# Fitting a helical minibinder to an Spx/MgsR family regulator

A surface rich in arginine, lysine and small polar residues poses a chemical problem for a binder. Its charged and hydrogen-bonding groups are already well served by water, and any partner must compensate for the water it displaces. The site studied here, on an Spx/MgsR family transcriptional regulator from Gammaproteobacteria, presented such a surface across its loops and helices.

Target sequence: MIKLYGIKNCDTVRKARKWLEQKGIEHTFTDYRDEPLSKSELNGWYDAVGDKLLNKRSTTWKQLSDAERSADSKDAIVGLLAQHPTLIKRPVLVKADTVHVGFSDKDYQQFF

Starting binder, a 70-residue design with two helices at the interface: NRIIRFILRHLIPIERILSRILDRYERRRDRAEAQHDHRAARINQRIVDILEDLKEEVFDMIVQLEDLLA

A model of the two together, with the target as the first chain:
């Protein structure tokens, strides 16, 4: 089962959903503003992709304190992601044991 | 919150327009890389970076405004 996560109003997430639909790939979509992610899910994703999960382009990231931005432990980073959904790089594609963040046509063609 | 909805109605299409412009410059970068035109690839990559930052700022405003309506 292919699982896609993100924020539904994001155009990048919309593109990923359309790409999967046009390819006939069955998937679920979860908007994690509506259905908050567990710390267990975030820990698993951070283990899989590391700092790629962190959206440093977010204005939330830019408005964090120096102490918060200096966080380098997994627990601290996952805590920030749980508190601030826009800090999560989107969309997140989960295919079996593989986690991929972001969307490009090139990347998705490689996974399918 | 009529004003907030008015602003959202206009911001959402702007994010989509930025996404289309971003796609165009990503393709220009990719073509330049394929042609081994490294200067053109770097210029287009810088434009891509600026557009990605701008698109994210617009999206963050959309999210913040939606949260005010909730």
């Amino acid at each position: 089962m292919i699982k896609l996560y993100g924020i539904k109003n994001c155009d990048t997430v919309r593109k990923a959903r359309k790409w999967l639909e046009q390819k006939g790939i069955e998937h679920t979509f979860t908007d994690y503003r509506d259905e908050p992610l567990s710390k267990s899910e975030l820990n698993g994703w951070y283990d899989a992709v590391g700092d790629k999960l962190l959206n440093k382009r977010s204005t939330t990231w830019k408005q964090l304190s120096d102490a918060e931005r200096s966080a380098d432990s997994k627990d601290a980073i996952v805590g920030l992601l749980a508190q601030h959904p826009t800090l999560i790089k989107r969309p997140v594609l989960v295919k079996a044991d593989t986690v991929h963040v972001g969307f490009s046509d090139k990347d998705y063609q490689q996974f399918f | 919150n009529r004003i907030i909805r008015f602003i959202l109605r206009h911001l959402i299409p702007i994010e989509r327009i930025l996404s289309r412009i971003l796609d165009r410059y990503e393709r220009r970068r990719d073509r330049a890389e394929a042609q081994h035109d490294h200067r053109a690839a770097r210029i287009n990559q810088r434009i891509v970076d600026i557009l990605e930052d701008l698109k994210e700022e617009v999206f963050d405003m959309i999210v913040q405004l939606e949260d005010l309506l909730a």

All structures and binding outcomes were computational predictions, and none was measured. Each round was compared with the parent sequence, the best design up to that point.

## Glu57→Ala

Glu57→Ala, in the binder's second helix, was predicted to be tolerated. The glutamate had formed a salt bridge with target Lys62, whereas alanine only grazed target Thr59. The ion pair therefore seemed dispensable, and the parent sequence was retained.

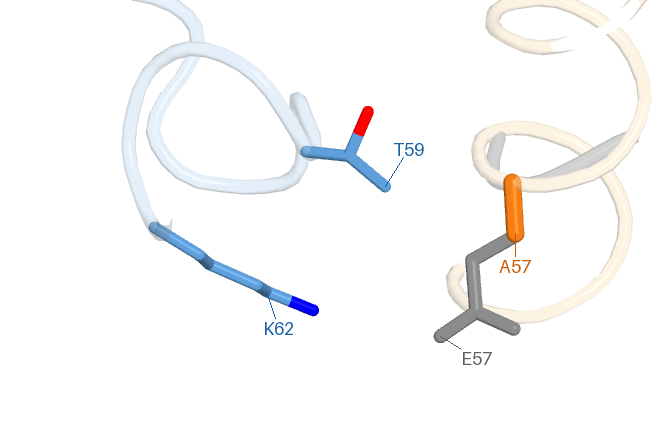
Glu57→Ala beside target Thr59 and Lys62, with the old side chain gray, the new one orange and target residues blue. Each close-up shows one of several predicted models, with close polar atoms joined by dashes; some don't hold up in repeat predictions, and the text doesn't count them.

## Phe59→Trp

The calculation strongly disfavored Phe59→Trp, and it was discarded. The binder's phenylalanine, in the second helix, had packed against target Ile7, Asn9, Cys10 and Arg90. Tryptophan exchanged Asn9 for Thr86, perhaps because its larger ring could not settle into the same space.

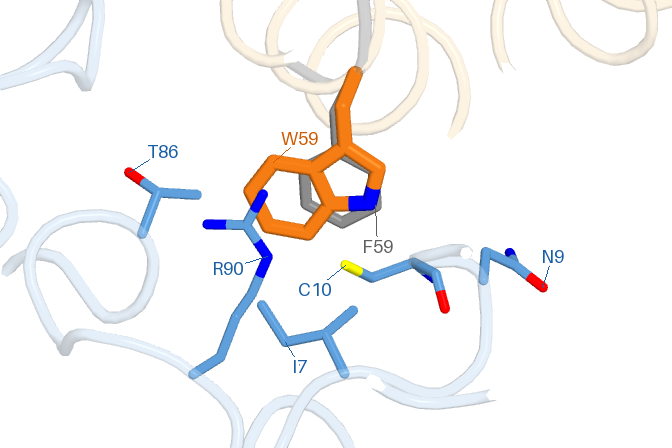
Phe59→Trp among target Ile7, Asn9, Cys10, Thr86 and Arg90.

## Glu56→Phe

Glu56→Phe was predicted to be severely damaging and was dropped. This second-helix glutamate had hydrogen-bonded to target Asn55, lain against Arg57 and Ser58, and paired with Arg90. Phenylalanine could not be placed reliably, but a nonpolar ring could supply neither the hydrogen bond nor the charge.

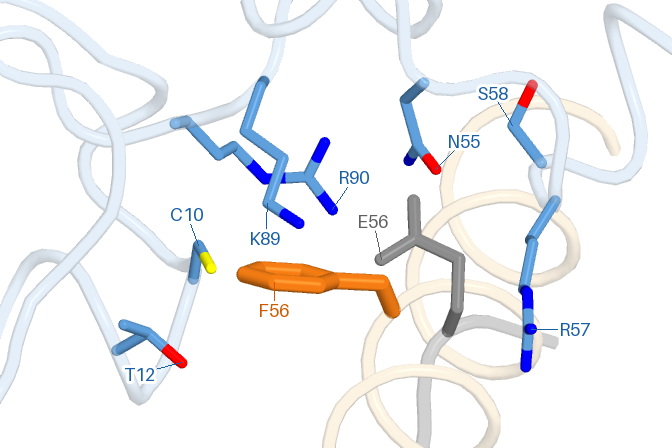
Glu56→Phe with target residues including Asn55, Arg57, Ser58 and Arg90.

## Glu57→Val/Asp60→Glu

Glu57→Val/Asp60→Glu was predicted to be advantageous and became the parent sequence. Valine gave up the salt bridge to target Lys62 and rested on Thr59. Binder Asp60 had engaged only target Thr59, while the longer glutamate hydrogen-bonded to Ser58, Thr59 and Thr60, including the backbone of both threonines, and packed against Thr86. Hydroxyls and backbone amides suit a carboxylate, making this network a plausible explanation, although neither edit was tested alone.

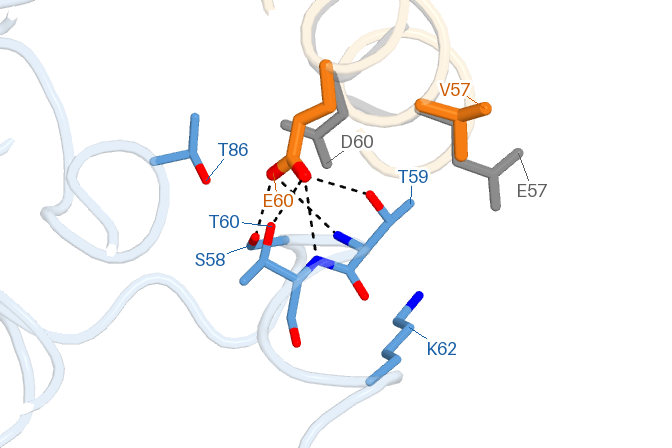
Glu57→Val/Asp60→Glu with target Ser58, Thr59, Thr60, Lys62 and Thr86.

## Glu52→Gly/Phe59→Ala

The Glu52→Gly/Phe59→Ala variant was predicted to bind worse and was set aside. Glycine lost the second-helix glutamate's salt bridge and packing with target Arg57. Alanine left the phenylalanine's site nearly empty, just brushing target Arg90, and binder Glu60 lost its bonds to target Thr60 while gaining one to Thr86. Lost packing or glycine's weak helix propensity could each have contributed.

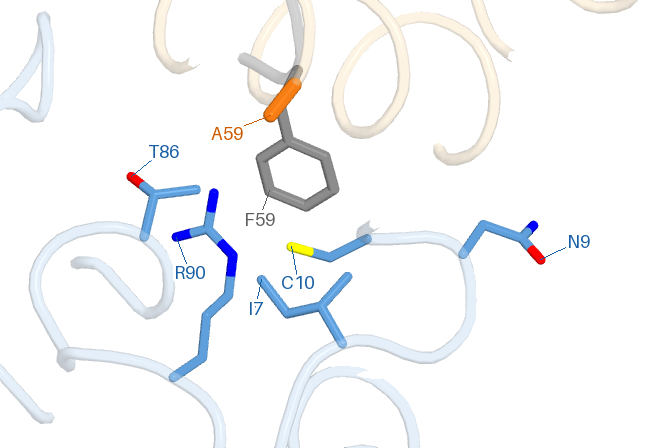
Phe59→Ala with target Ile7, Asn9, Cys10, Thr86 and Arg90.

## Glu15→Gln

Glu15→Gln, in the first helix, was favored by the calculation and carried forward. Glutamine kept the glutamate's packing and backbone hydrogen bond with target Asp11, and added a bond to the backbone of target Asn9. An amide can donate as well as accept hydrogen bonds, and removing a negative charge beside Asp11 probably eased repulsion. The gain came even though binder Ser19 lost its bond to target Lys15.

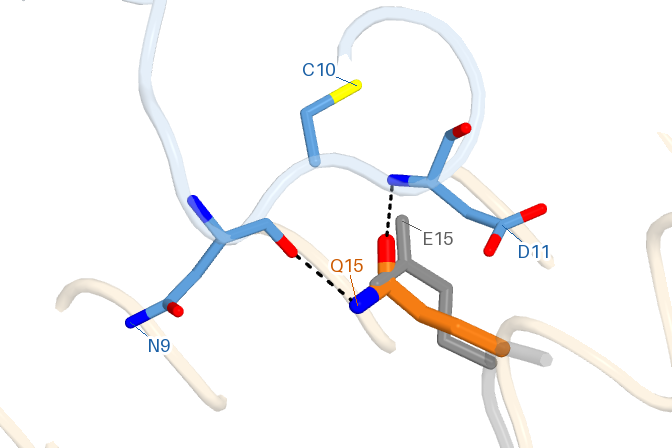
Glu15→Gln beside target Asn9, Cys10 and Asp11.

## Asp23→Glu/Glu56→Ser

A large loss of binding was predicted for Asp23→Glu/Glu56→Ser, so the parent sequence stood. Binder position 23, in the first helix, kept its salt bridge with target Lys15. Serine touched target Arg57 and bonded to its backbone, but no longer reached Asn55, Ser58 or Arg90. The contacts pointed to serine as the likelier cause, without isolating it.

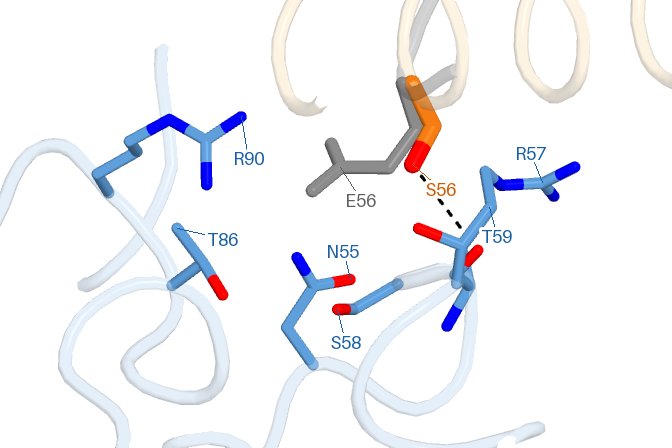
Glu56→Ser with target residues including Asn55, Arg57, Ser58 and Arg90.

## Glu52→Asp/Asp53→Asn

Glu52→Asp/Asp53→Asn was predicted to be harmless but brought no gain and was not adopted. Both second-helix residues lost their salt bridges to target Arg57, with Asp52 still packing against it and Asn53 hydrogen-bonding to it. Binder Asp49 still paired with that arginine, which may have made the other charges redundant.

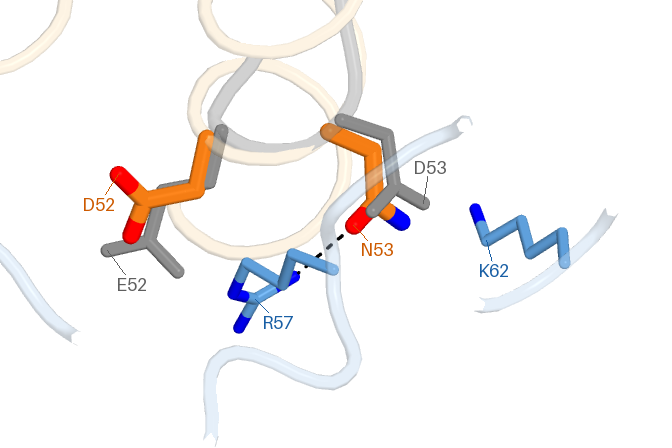
Glu52→Asp/Asp53→Asn near target Arg57 and Lys62.

## Glu52→Gln

Glu52→Gln left predicted binding essentially unchanged, and the parent sequence was kept. Glutamine preserved the packing against target Arg57 and replaced the salt bridge with a hydrogen bond. A neutral polar group was apparently sufficient here.

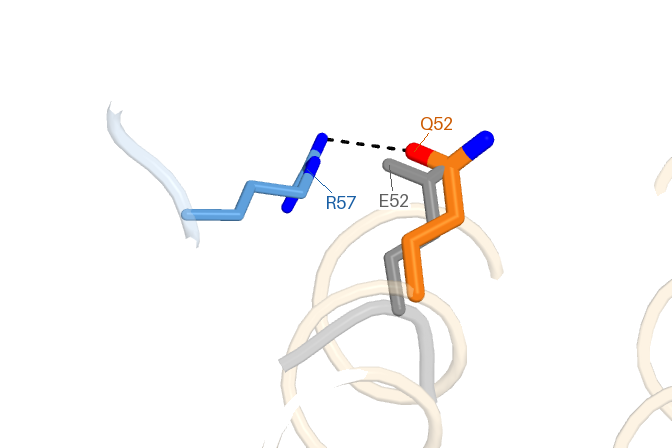
Glu52→Gln beside target Arg57.

## Glu56→Asp

The calculation disfavored Glu56→Asp, which was rejected. Aspartate retained the hydrogen bond to target Asn55, the salt bridge to Arg90 and the contact with Arg57, but lost the packing on Ser58. Charge alone seemed insufficient, and a chain shorter by one methylene probably met these partners less comfortably.

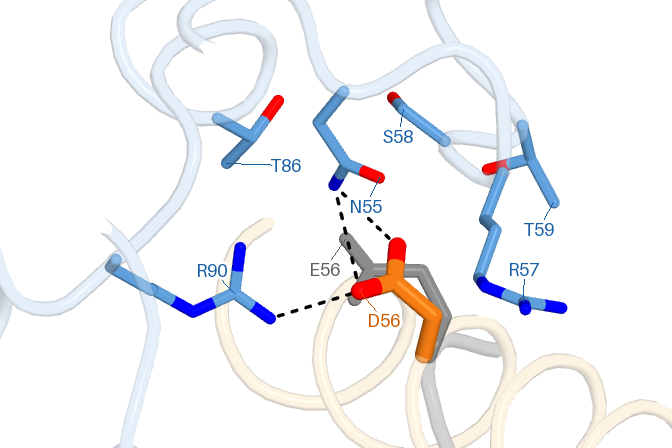
Glu56→Asp with target residues including Asn55, Arg57, Ser58 and Arg90.

## Glu56→Gln

Glu56→Gln was predicted to be harmful and was not retained. Glutamine kept the bond to target Asn55 and the packing on Arg57 and Ser58, but offered Arg90 only a neutral hydrogen bond. Binder Glu60 also lost contact with target Thr86. Together with the aspartate result, this suggested that the position needed both glutamate's reach and its charge.

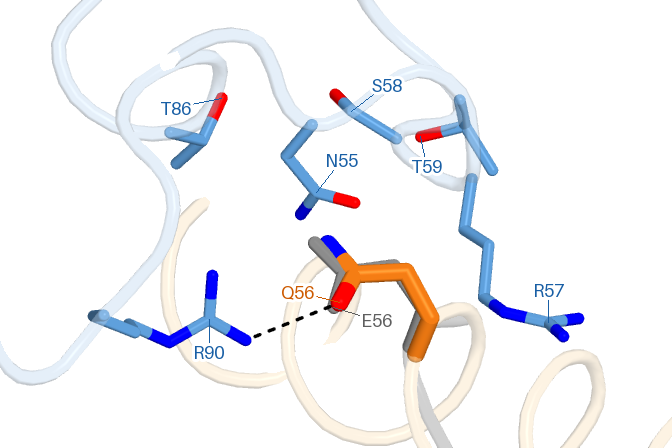
Glu56→Gln with target residues including Asn55, Arg57, Ser58 and Arg90.

## Phe59→Tyr/Glu66→Gly

Weaker binding was predicted for Phe59→Tyr/Glu66→Gly, leaving the parent sequence in place. Like tryptophan, tyrosine traded target Asn9 for Thr86. Glycine, near the end of the second helix, lost the glutamate's hydrogen bond to target Asn9 and salt bridge to Arg33. The added hydroxyl may have fitted poorly, but its effect could not be separated from that of the glycine.

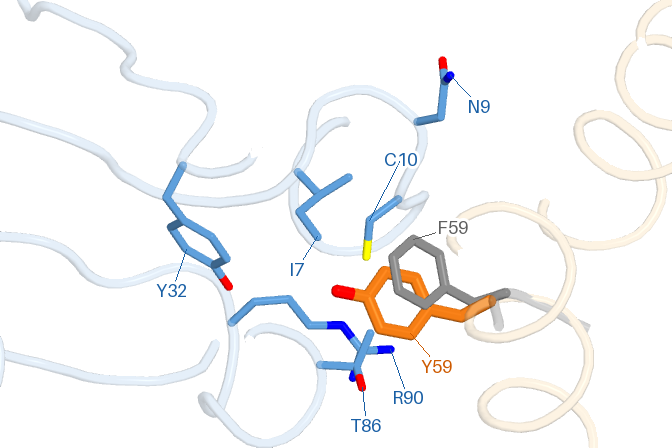
Phe59→Tyr with target Ile7, Asn9, Cys10, Tyr32, Thr86 and Arg90.

## Asp23→Glu/Glu52→Gln

Asp23→Glu/Glu52→Gln was predicted to be tolerated, without displacing the parent sequence. Binder Glu23 maintained the salt bridge to target Lys15, and Gln52 again hydrogen-bonded to target Arg57 in place of an ion pair. The apparent neutrality of Glu23 strengthened the inference that Ser56 had caused the earlier large loss.

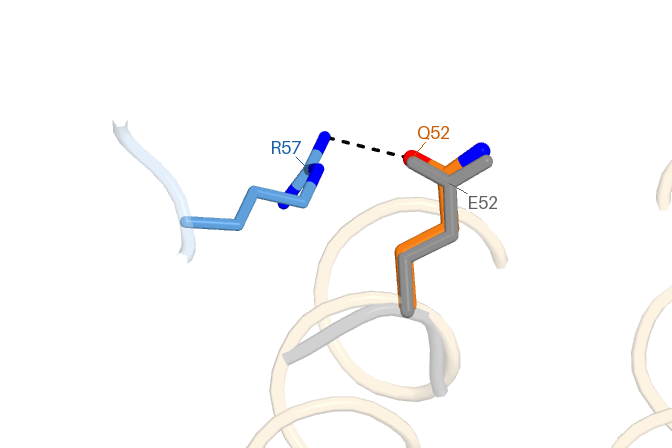
Glu52→Gln against target Arg57.

## Phe59→Leu

The calculation neither favored nor disfavored Phe59→Leu, and phenylalanine was kept. Leucine packed on target Ile7, Cys10 and Arg90 but not Asn9. Neither aromaticity nor the Asn9 contact therefore seemed essential. Across the variants, the site appeared to suit a nonpolar side chain substantial enough to fill it but no larger than phenylalanine.

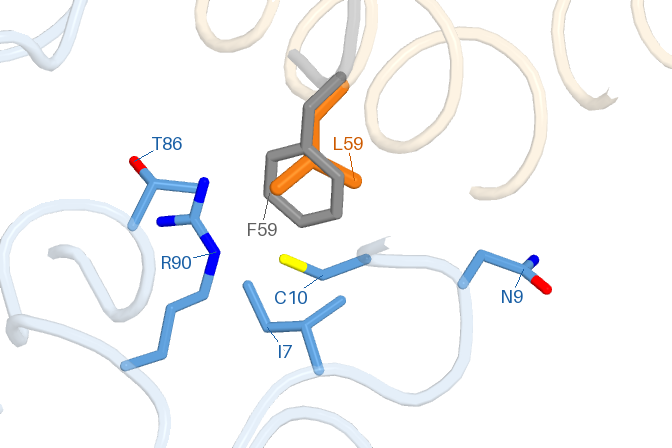
Phe59→Leu among target Ile7, Asn9, Cys10, Thr86 and Arg90.

## Asp23→Gly/Glu66→Asn

Asp23→Gly/Glu66→Asn was predicted to bind about as well as the parent sequence, which was retained. Glycine abandoned target Lys15, while asparagine lost the salt bridge to target Arg33 and only skimmed Asn9. Binder Ile62 gained packing on that same Asn9. Both ion pairs seemed expendable, making the loss of Glu66's contacts a less likely explanation for the Phe59→Tyr/Glu66→Gly result.

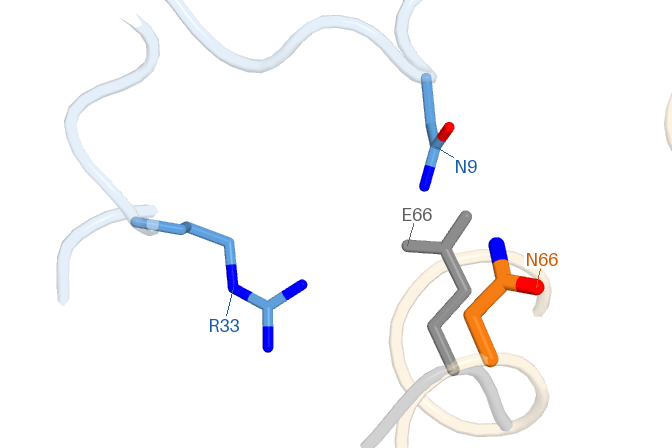
Glu66→Asn near target Asn9 and Arg33.

## Arg16→Lys

Arg16→Lys, in the first helix, was predicted to be harmless but no better, and was not carried forward. Lysine lost the arginine's packing on target Arg14 while keeping a positive charge close to it. Any repulsion presumably persisted, so this round did not reveal its cost.

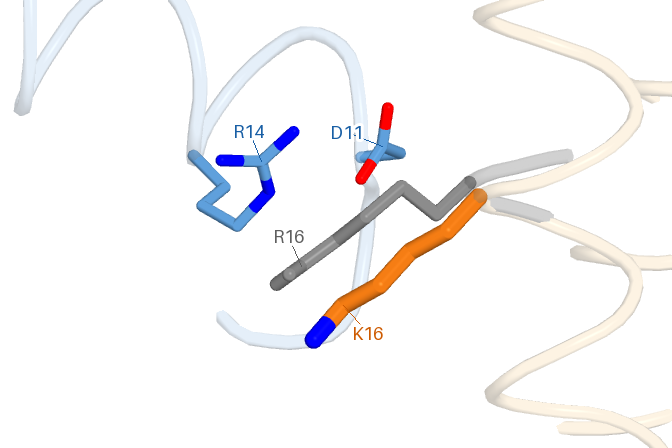
Arg16→Lys near target Asp11 and Arg14.

## Lys55→Arg

Lys55→Arg was predicted to be helpful and entered the parent sequence. Both side chains hydrogen-bonded from the second helix to target Thr12. Binder Gln15 gained packing on target Cys10, but this had also accompanied the neutral Arg16→Lys. The contacts thus did not explain the gain, although the guanidinium group may have offered better bonding geometry.

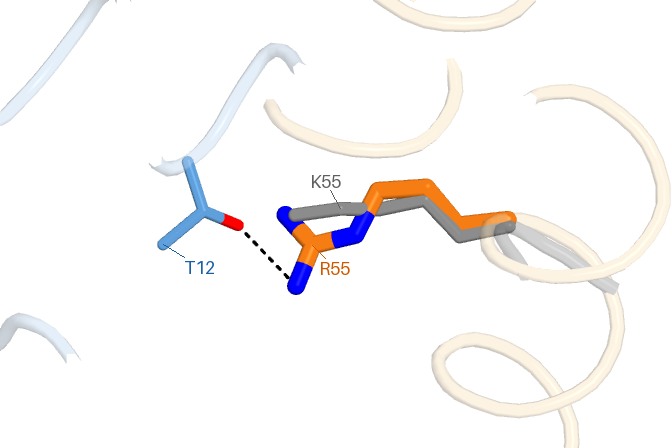
Lys55→Arg beside target Thr12.

## Gln35→Arg

No appreciable change was predicted for Gln35→Arg, and it was not adopted. Neither side chain at this first-helix position made a lasting contact with the target, so the added charge probably had little to act on.

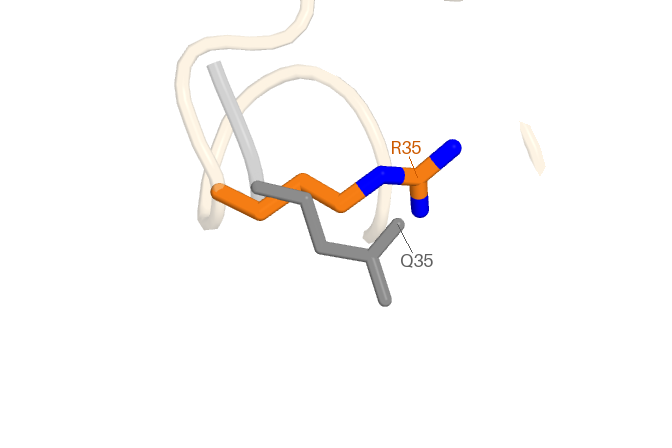
Gln35→Arg, with no target residue close enough to be drawn.

## The resulting design

The best design carried Glu15→Gln/Lys55→Arg/Glu57→Val/Asp60→Glu. It was predicted to bind far better than the starting binder, and its interface was modelled with confidence.

Final sequence: NRIIRFILRHLIPIQRILSRILDRYERRRDRAEAQHDHRAARINQRIVDILEDLREVVFEMIVQLEDLLA

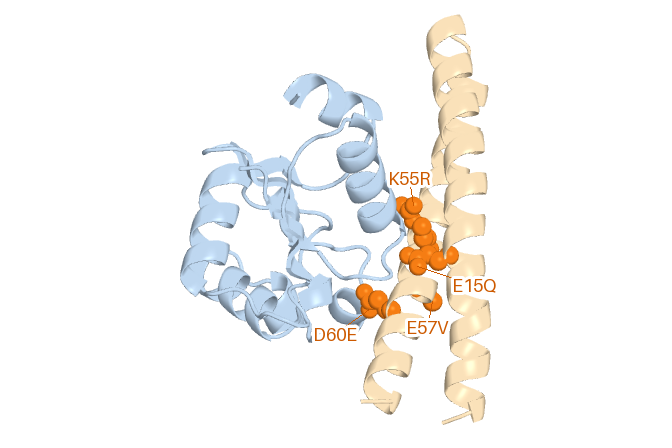
The whole final complex, with the target pale blue, the binder pale orange and side chains that differ from the start as orange spheres.

## What the predictions favored at this site

The interface centered on the binder's second helix. At position 56 the predictions favored glutamate, long enough to pack on target Ser58 and charged to pair with Arg90. At position 59 they favored phenylalanine or leucine against target Ile7, Cys10 and Arg90. Glutamate at 60, bonded to the target's Ser58–Thr60 stretch, was favored in combination with valine at 57. Arginine was preferred to lysine at 55, facing target Thr12, and in the first helix neutral glutamine was preferred to glutamate at 15, beside target Asp11.

The calculations argued against shorter, neutral or aromatic replacements for binder Glu56, and against tryptophan at 59. Alanine and tyrosine at 59 were also suspect, though each was tested only alongside a glycine edit. By contrast, the salt bridges from binder positions 23, 52, 53, 57 and 66 could be surrendered, in the combinations tried, at little predicted cost. The predictions thus favored a few closely fitted polar groups around a moderately sized nonpolar contact, without requiring an acid opposite every basic residue of the target.